A lone tyrosine is the only aromatic residue in the site we are studying. It sits in a mostly helical surface rich in methionine and glutamine, on a DUF5339 domain-containing protein from Enterobacterales. Our binder is a nanobody of 114 residues.

Target sequence: MKKLILACSLLAMSSSVFAGEMTDTCKKYVEEVDALIAKASETNDAAKQQMEALKTQMEQAKQQISAMPTEQQDPACKQGLDMMAQMKTSMGIK

Starting nanobody: QVQLVESGGGLVQAEGSLRLSCLVSGDSLGYLEIGWYRQAPGKQREFVARIFVFIFTDYADSVRGRFTISKDNSKKTLYLQMGSLQPEDTAVYYCRLRSLRDYWGQGTQVTVSS

Modelled complex:
């Protein structure tokens, strides 16, 4: 019988196990990918298709980020920001 | 124009290891995903491993824990380290790069003998 678990709905809510406790660096990384998706989707139908795939992959990426300990998030997302800047340059996106 | 050239395939005994390489050359536009697919005779091409959204990895369940994908940006090379190889891993392995376009290499044969 698991009747006492309801009394911890406060805790369950705070247990935002919630996932989604992203550091500021990782929030910026997600924002930059979203901006890339918006910008690149304007170019042509093939690019739009690739951006829809990226959009789906971003949901998986957010789940992986949320599963990281905080101290692992910033190094990973900082690397992601650096690589995105390189890609934007090679794709001609400012 | 992006070109993908795989290498490192060959014949290896079961439980052995092999490292595949994929050299990325030509007009480097950057990419959203780079990875490995494979096709065994008479089967559909299937996903093996990828690096996506620049820094994250994903693996097919059949290879998780045995294969490791990595890249060396300075050499413009993607790697697949394959360990604990089984006859079921026998296939042609293809490198795939996805940017605003989709690029495939010509493949490298991996044969795992029992």
């Amino acid at each position: 019988m698991k009747k006492l678990i309801l009394a911890c709905s406060l805790l369950a809510m705070s247990s935002s196990v919630f996932a989604g406790e992203m550091t500021d660096t990782c929030k910026k990384y997600v924002e930059e990918v979203d901006a890339l998706i918006a910008k690149a989707s304007e170019t042509n139908d093939a690019a739009k298709q690739q951006m829809e795939a990226l959009k789906t992959q971003m949901e998986q990426a957010k789940q992986q980020i949320s599963a990281m300990p905080t101290e692992q998030q910033d190094p990973a997302c900082k690397q992601g920001l650096d690589m995105m800047a390189q890609m934007k340059t090679s794709m001609g996106i400012k | 124009q992006v070109q993908l050239v795989e290498s490192g395939g060959g014949l290896v005994q079961a439980e052995g290891s092999l490292r595949l390489s994929c050299l990325v050359s030509g007009d480097s536009l950057g990419y959203l995903e780079i990875g490995w697919y494979r096709q065994a005779p008479g089967k559909q091409r299937e996903f093996v491993a990828r690096i996506f959204v620049f820094i994250f990895t994903d693996y097919a369940d059949s290879v998780r824990g045995r294969f490791t994908i990595s890249k060396d940006n300075s050499k413009k090379t993607l790697y697949l380290q394959m360990g604990s190889l089984q006859p079921e891993d026998t296939a042609v392995y293809y490198c795939r790069l996805r940017s605003l376009r989709d690029y495939w290499g010509q493949g490298t044969q991996v044969t795992v003998s029992s």

Numbering runs sequentially along each chain and follows no antibody scheme. All structures and binding effects here are computed predictions, and none is a laboratory measurement.

At the outset, the binder's CDR2 loop lays Phe52, Val53, Phe54, Ile55 and Phe56 across the target's helices, and the backbone of Val53 hydrogen-bonds to the target's Tyr29. Leu32 in CDR1 and Leu100 in CDR3 add nonpolar contact, while Glu33 and Arg98 hydrogen-bond to target glutamines. Each mutant is built on, and compared with, the best design so far, which we call the template.

Ile55 to Gln renders the binder far less sticky toward the target in the model. This CDR2 isoleucine rests against the target's Ala76, Gln79 and Gly80, and with glutamine no reliable pose emerges. Alanine and glycine offer an amide side chain little to bond with, so a nonpolar residue probably suits this patch better.

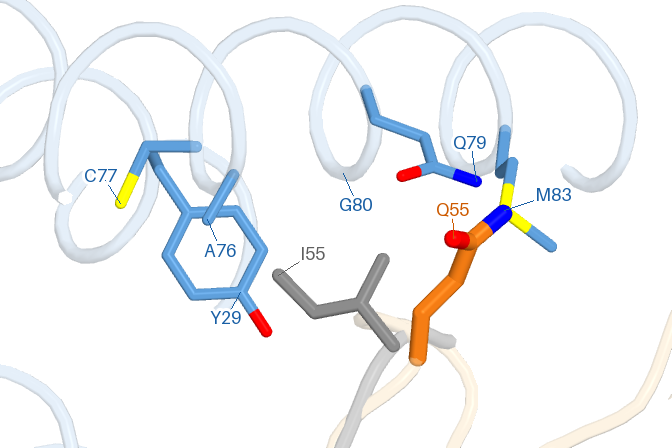
Ile55 to Gln, laid onto the template's pose near target Tyr29, Ala76, Gln79 and Gly80, with the old side chain gray, the new one orange and target residues blue. Each close-up shows one of several predicted models, with close polar atoms joined by dashes; only those that persist from model to model count as bonds in the text.

Computed against the template, Arg50 to Thr with Phe54 to His is positive for binding. In CDR2, Arg50 only grazes the target's Gln57, and threonine makes no lasting contact. The smaller, more polar His54 keeps the phenylalanine's contacts with target Met83 and Met87 but gives up Met84. Meanwhile the binder's Leu29 settles against target Gln86. We cannot credit either mutation alone, and both enter the template.

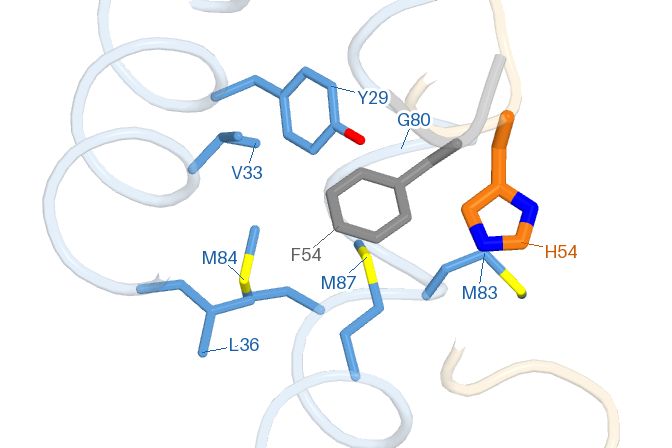
Phe54 to His, with target Tyr29, Met83, Met84 and Met87.

Introducing Arg98 to Lys sharply decreases predicted affinity. From CDR3, the arginine hydrogen-bonds to the target's Gln50 and Gln57, whereas lysine merely brushes Gln50 and Ala53. Notice that the charge is unchanged. What seems to matter is the reach of the guanidinium group and its ability to donate hydrogen bonds in several directions.

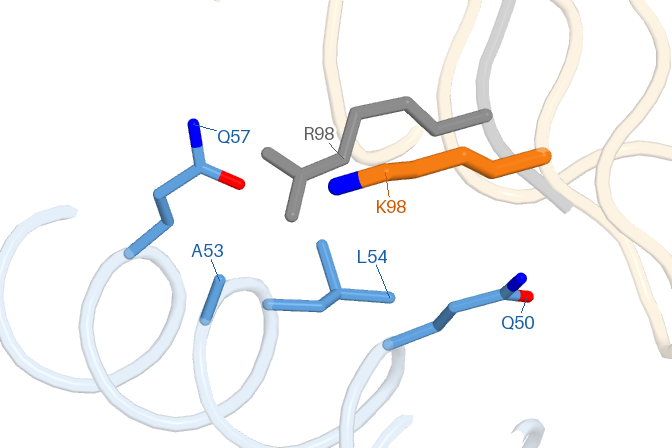
Arg98 to Lys, with target Gln50, Ala53, Leu54 and Gln57.

Leu29 to Asn with Gly30 to Ile is predicted to make the nanobody bind much worse. In the template's CDR1, Leu29 leans on target Gln86, and Gly30 lies lightly over Gln86, Met87, Ser90 and Met91. The mutant cannot be placed with confidence. A branched side chain may not fit where glycine passes so near a helix, though the two effects cannot be separated.

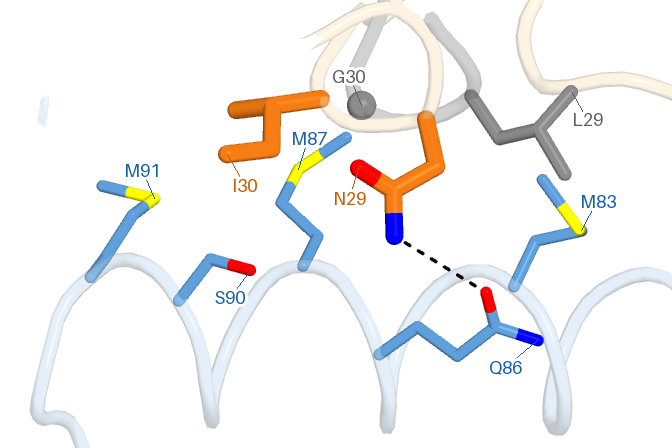
Gly30 to Ile and Leu29 to Asn, with target Gln86, Met87, Ser90 and Met91.

Computationally, the binder carrying Leu29 to Met, Phe52 to Leu and Leu100 to Tyr compares very unfavorably with the template. All three loops change at once, disturbing the contacts of Leu29 with target Gln86, of Phe52 with Leu54, Gln57, Met58 and Ala61, and of Leu100 with Ala40 and Met91. With no dependable pose, we cannot tell which mutation does the damage.

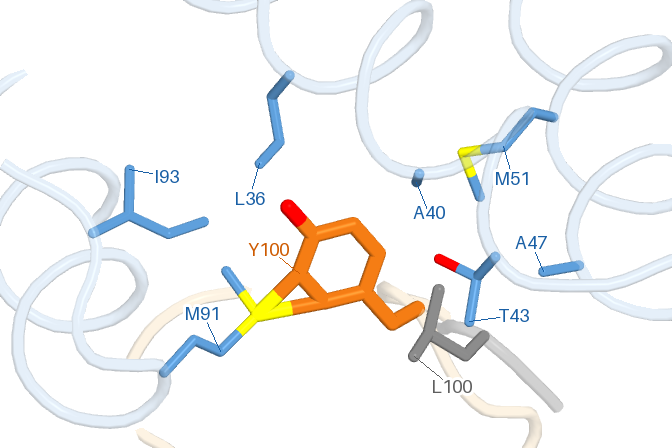
Leu100 to Tyr, with target Leu36, Ala40, Ala47, Met51 and Met91.

Leu29 to Ile leaves the modelled binder much less sticky. Leucine sits against the target's Gln86, while its isomer only skims Gln86 and Ser90. The binder's Leu32 also shifts from target Met91 to Met87, and His54 loses Met87. Branching next to the backbone may unsettle CDR1, but these modest changes hardly explain so large a loss.

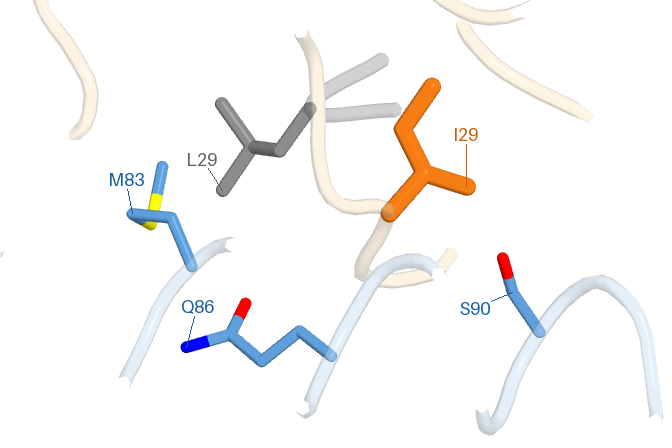
Leu29 to Ile, with target Met83, Gln86 and Ser90.

For Leu32 to Phe, Glu33 to Tyr and Leu100 to Tyr together, the computed outcome is strongly negative. In the template, Leu32 meets target Met51, Leu54 and Met91, Glu33 hydrogen-bonds to Gln57, and Leu100 meets Ala40 and Met91. The mutant has no trustworthy pose. Three new rings could crowd the interface, and the glutamate's hydrogen bond is forfeited, but no single mutation is shown to be at fault.

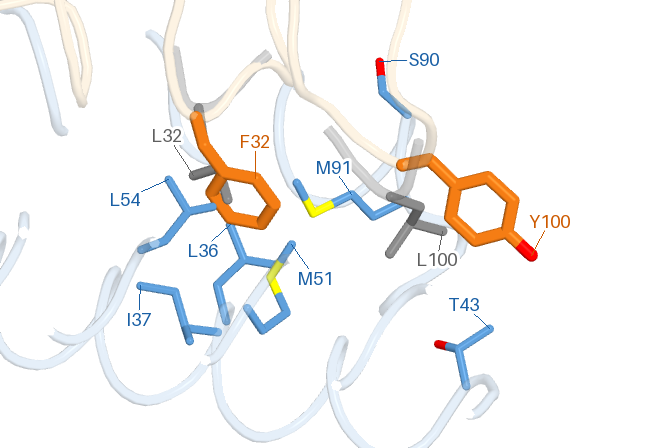
Leu32 to Phe and Leu100 to Tyr, laid onto the template's pose near target Leu36, Met51, Leu54 and Met91.

Introducing Thr50 to Arg and Val53 to Met increases predicted affinity. The restored arginine again just reaches the target's Gln57. Val53 touches and backbone-bonds to target Tyr29, whereas Met53 extends to Leu54, Met84 and Met87. A long, flexible, nonpolar side chain plausibly fills the space between these helices better, although it is not tested alone. The binder's Arg98 also regains a hydrogen bond to the backbone of target Gln50. Both mutations are carried forward.

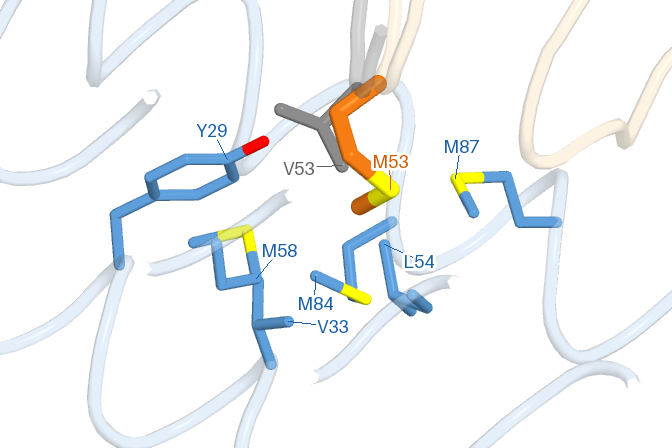
Val53 to Met, with target Tyr29, Leu54, Met84 and Met87.

Arg50 to Lys, Leu100 to Glu and Asp102 to Ser together make the binder a far worse partner in the prediction. Lys50 grazes target Gln57 just as arginine does. In CDR3, however, Glu100 abandons the leucine's contacts with target Ala47 and Met91, and Ser102 loses the aspartate's light touch on Gln50. A carboxylate is costly to bury against nonpolar residues, which may account for part of the loss.

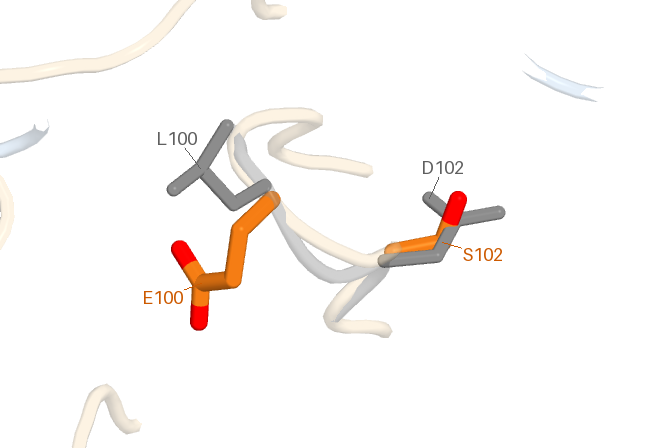
Leu100 to Glu and Asp102 to Ser, with the template laid onto the mutant's pose and no target residue close enough to draw.

The binder carrying Leu29 to Tyr and Ile55 to Leu compares unfavorably with the template in the calculation. The new tyrosine meets target Met83 in place of Gln86. Leu55 keeps target Ala76 and adds Ile65, but lets go of Gln79 and the target's own Tyr29. The whole pose shifts, so we may be seeing a poorer overall fit even though both new side chains find partners.

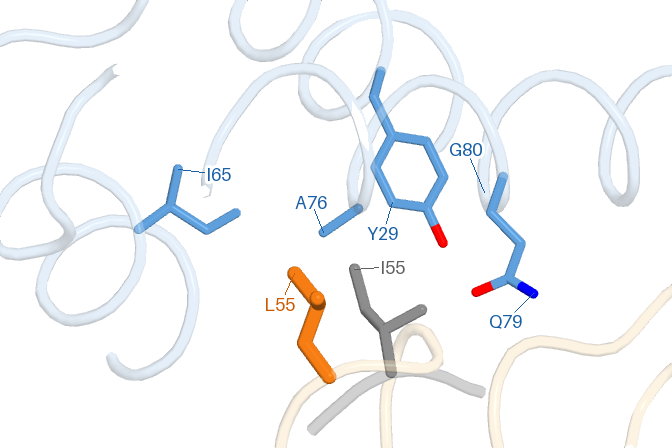
Ile55 to Leu, with target Tyr29, Ile65, Ala76 and Gln79.

Asp58 to Phe, Leu100 to Phe and Arg101 to Ile render the binder far less sticky, by prediction. Phe58 in CDR2 lies against target Gln60 and Gln64, where aspartate scarcely reaches Gln60. Phe100 adds target Ala40 to Ala47 and Met91, and position 101 stays at the fringe of Gln50. Elsewhere, the binder's Met53 loses target Leu54 and Met87, and Arg98 loses its bond to the Gln50 backbone. New contacts at the mutated positions evidently need not make a better interface.

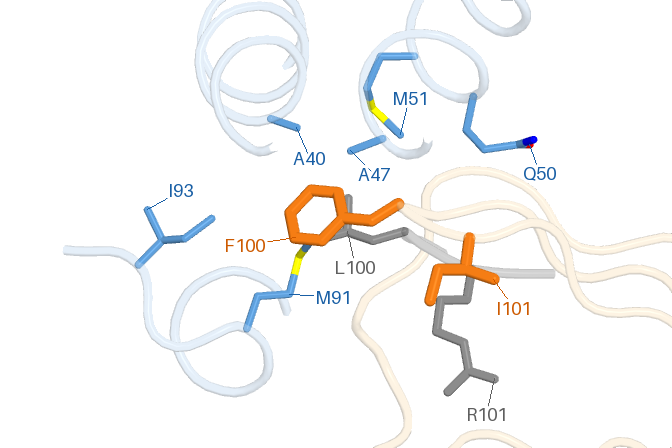
Leu100 to Phe and Arg101 to Ile, with target Ala40, Ala47, Gln50 and Met91.

Computed against the template, His54 to Phe with Leu100 to Gly is strongly negative for binding. His54 touches target Met83, Leu100 touches Ala47 and Met91, and the mutant finds no convincing pose. Since the starting design accommodates Phe54, suspicion falls mainly on stripping the side chain from position 100.

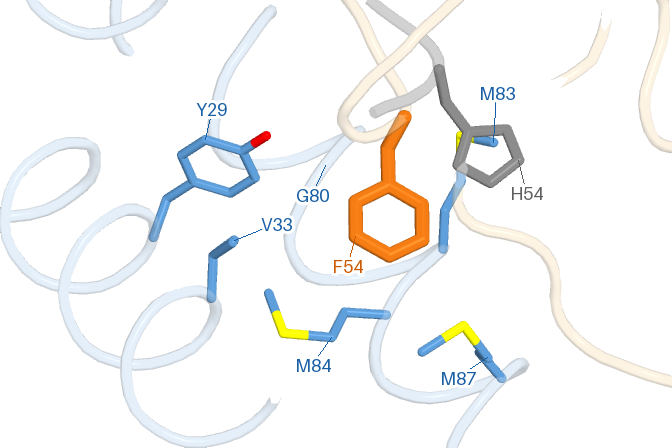
His54 to Phe, with target Tyr29, Met83, Met84 and Met87.

Introducing Leu32 to Phe by itself raises predicted affinity. Leucine contacts the target's Met51 and Met91, while the ring keeps Met51 and takes up Gln50 and Leu54. Its broad face probably covers this helix better, enough to offset the binder's Arg98 losing its bond to the target Gln50 backbone. The same mutation appeared earlier in a poorly ranked trio, which shows why we avoid judging a mutation by its company. Phe32 joins the template.

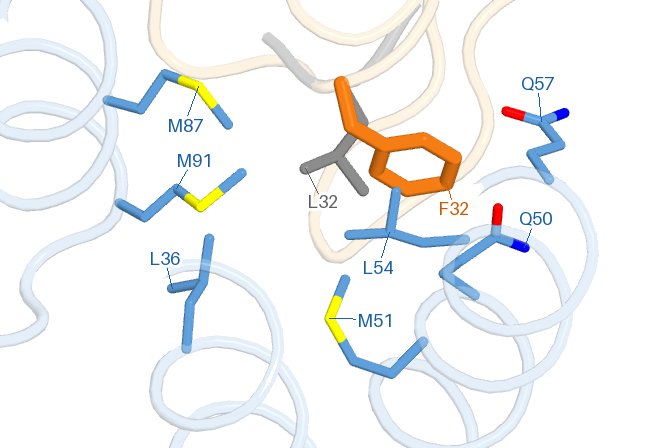
Leu32 to Phe, with target Gln50, Met51, Leu54 and Met91.

Phe52 to Val with Arg98 to Met is expected to make the nanobody bind much worse. Valine keeps target Gln57 but falls short of Ala61. Met98 lies against target Gln50 and Leu54, yet cannot donate the arginine's hydrogen bond to Gln50. Together with the lysine result, this suggests that position 98 depends on hydrogen bonding, although the lost ring may also contribute.

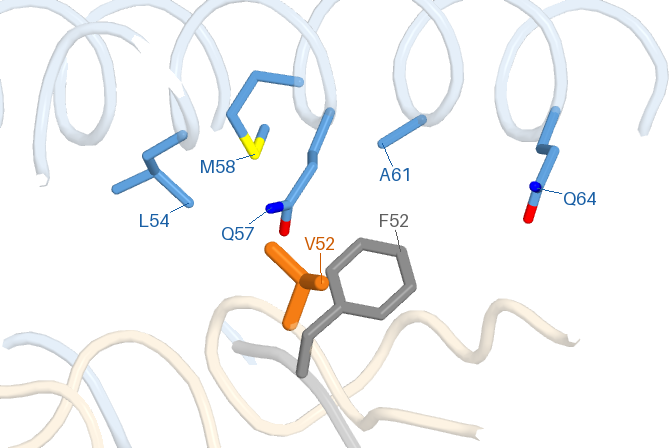
Phe52 to Val, with target Leu54, Gln57, Met58 and Ala61.

Computationally, the binder carrying Asp27 to Asn and Phe52 to Asp falls far behind the template. Position 27 in CDR1 loses a faint contact with target Ser90. Asp52 hardly reaches target Gln57, where the ring covers both Gln57 and Ala61. The pose shifts, and new CDR1 hydrogen bonds to target Gln86 and Gln57 do not compensate. A short, charged side chain seems a poor substitute for that flat nonpolar surface.

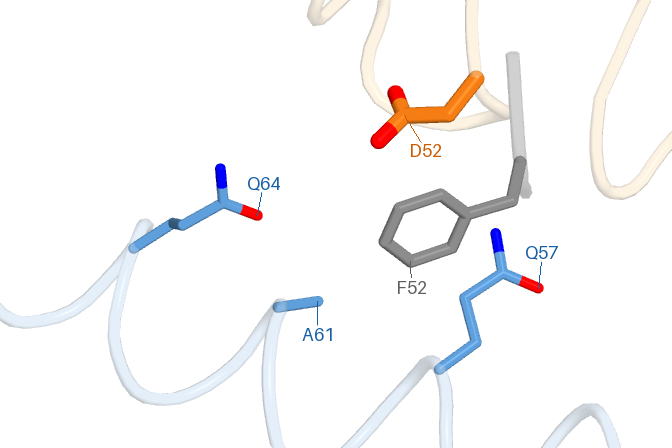
Phe52 to Asp, with target Gln57, Ala61 and Gln64.

Leu29 to Asp, His54 to Gly and Leu100 to Phe render the modelled binder stickier. Asp29 withdraws from target Met83 and only brushes Gln86. Gly54 gives up the histidine's hold on target Met83 and Met87, passing lightly by Tyr29, Gln79, Gly80 and Met83. Phe100 leaves target Ala47 and spreads across Leu36, Ala40, Met51, Met87 and Met91, while the binder's Phe32 gains Ala53, Gln57 and Met83. Phe100 also appeared in a losing mutant, so perhaps the smaller residues let these rings settle in. All three mutations enter the template.

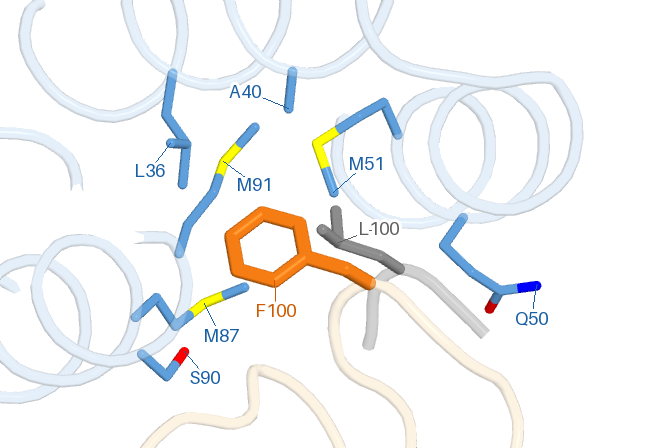
Leu100 to Phe, with target Leu36, Ala40, Met51, Met87 and Met91.

The computed outcome of Asp102 to Ser alone is strongly negative. In this template the aspartate rests against target Gln50, and serine makes no lasting contact. The binder's Phe32 also slides from target Gln50, Ala53 and Gln57 toward Leu36 and Met51. Asp102 may therefore help hold neighboring side chains in position, consistent with the earlier loss involving Ser102.

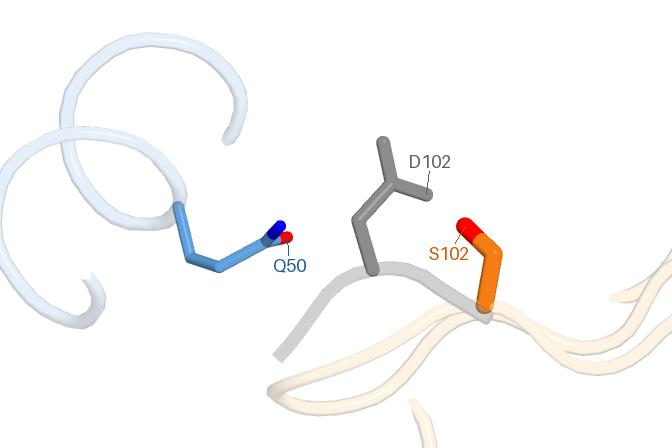
Asp102 to Ser, with target Gln50.

The best design overall differs from the start by Leu29 to Asp, Leu32 to Phe, Val53 to Met, Phe54 to Gly and Leu100 to Phe. It is predicted to bind far better, with a confidently modelled interface.

Final nanobody: QVQLVESGGGLVQAEGSLRLSCLVSGDSDGYFEIGWYRQAPGKQREFVARIFMGIFTDYADSVRGRFTISKDNSKKTLYLQMGSLQPEDTAVYYCRLRSFRDYWGQGTQVTVSS

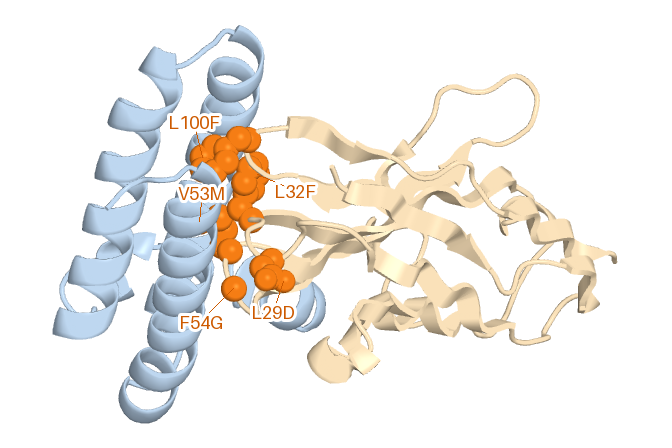
The whole final complex, with the target pale blue, the binder pale orange and side chains that differ from the start as orange spheres.

What does this target want? The predictions favor large nonpolar side chains against its methionine-rich helices. Binder Phe32 covers target Leu54, Met83 and Met87, and Phe100 covers Leu36, Ala40, Met51, Met87 and Met91. Met53 reaches target Val33, Leu54 and Met58, with its backbone bonded to Tyr29. Phe52 and Phe56 flank target Ala61, and Ile55 suits the patch at Ala76. Binder positions 29 and 54 can be small, at least alongside Phe32 and Phe100.

The target's glutamines call for polar partners: Arg98 and Asp102 at Gln50, Glu33 at Gln57, Arg50 at Gln60, and the Thr57 backbone at Gln64. On the evidence of single mutations, the predictions disfavor Ile29, Gln55, Lys98 and Ser102 in the binder. With less certainty, since these come in combinations, they also warn against bulk at position 30, losing the ring at 52, and glycine, glutamate or tyrosine at 100.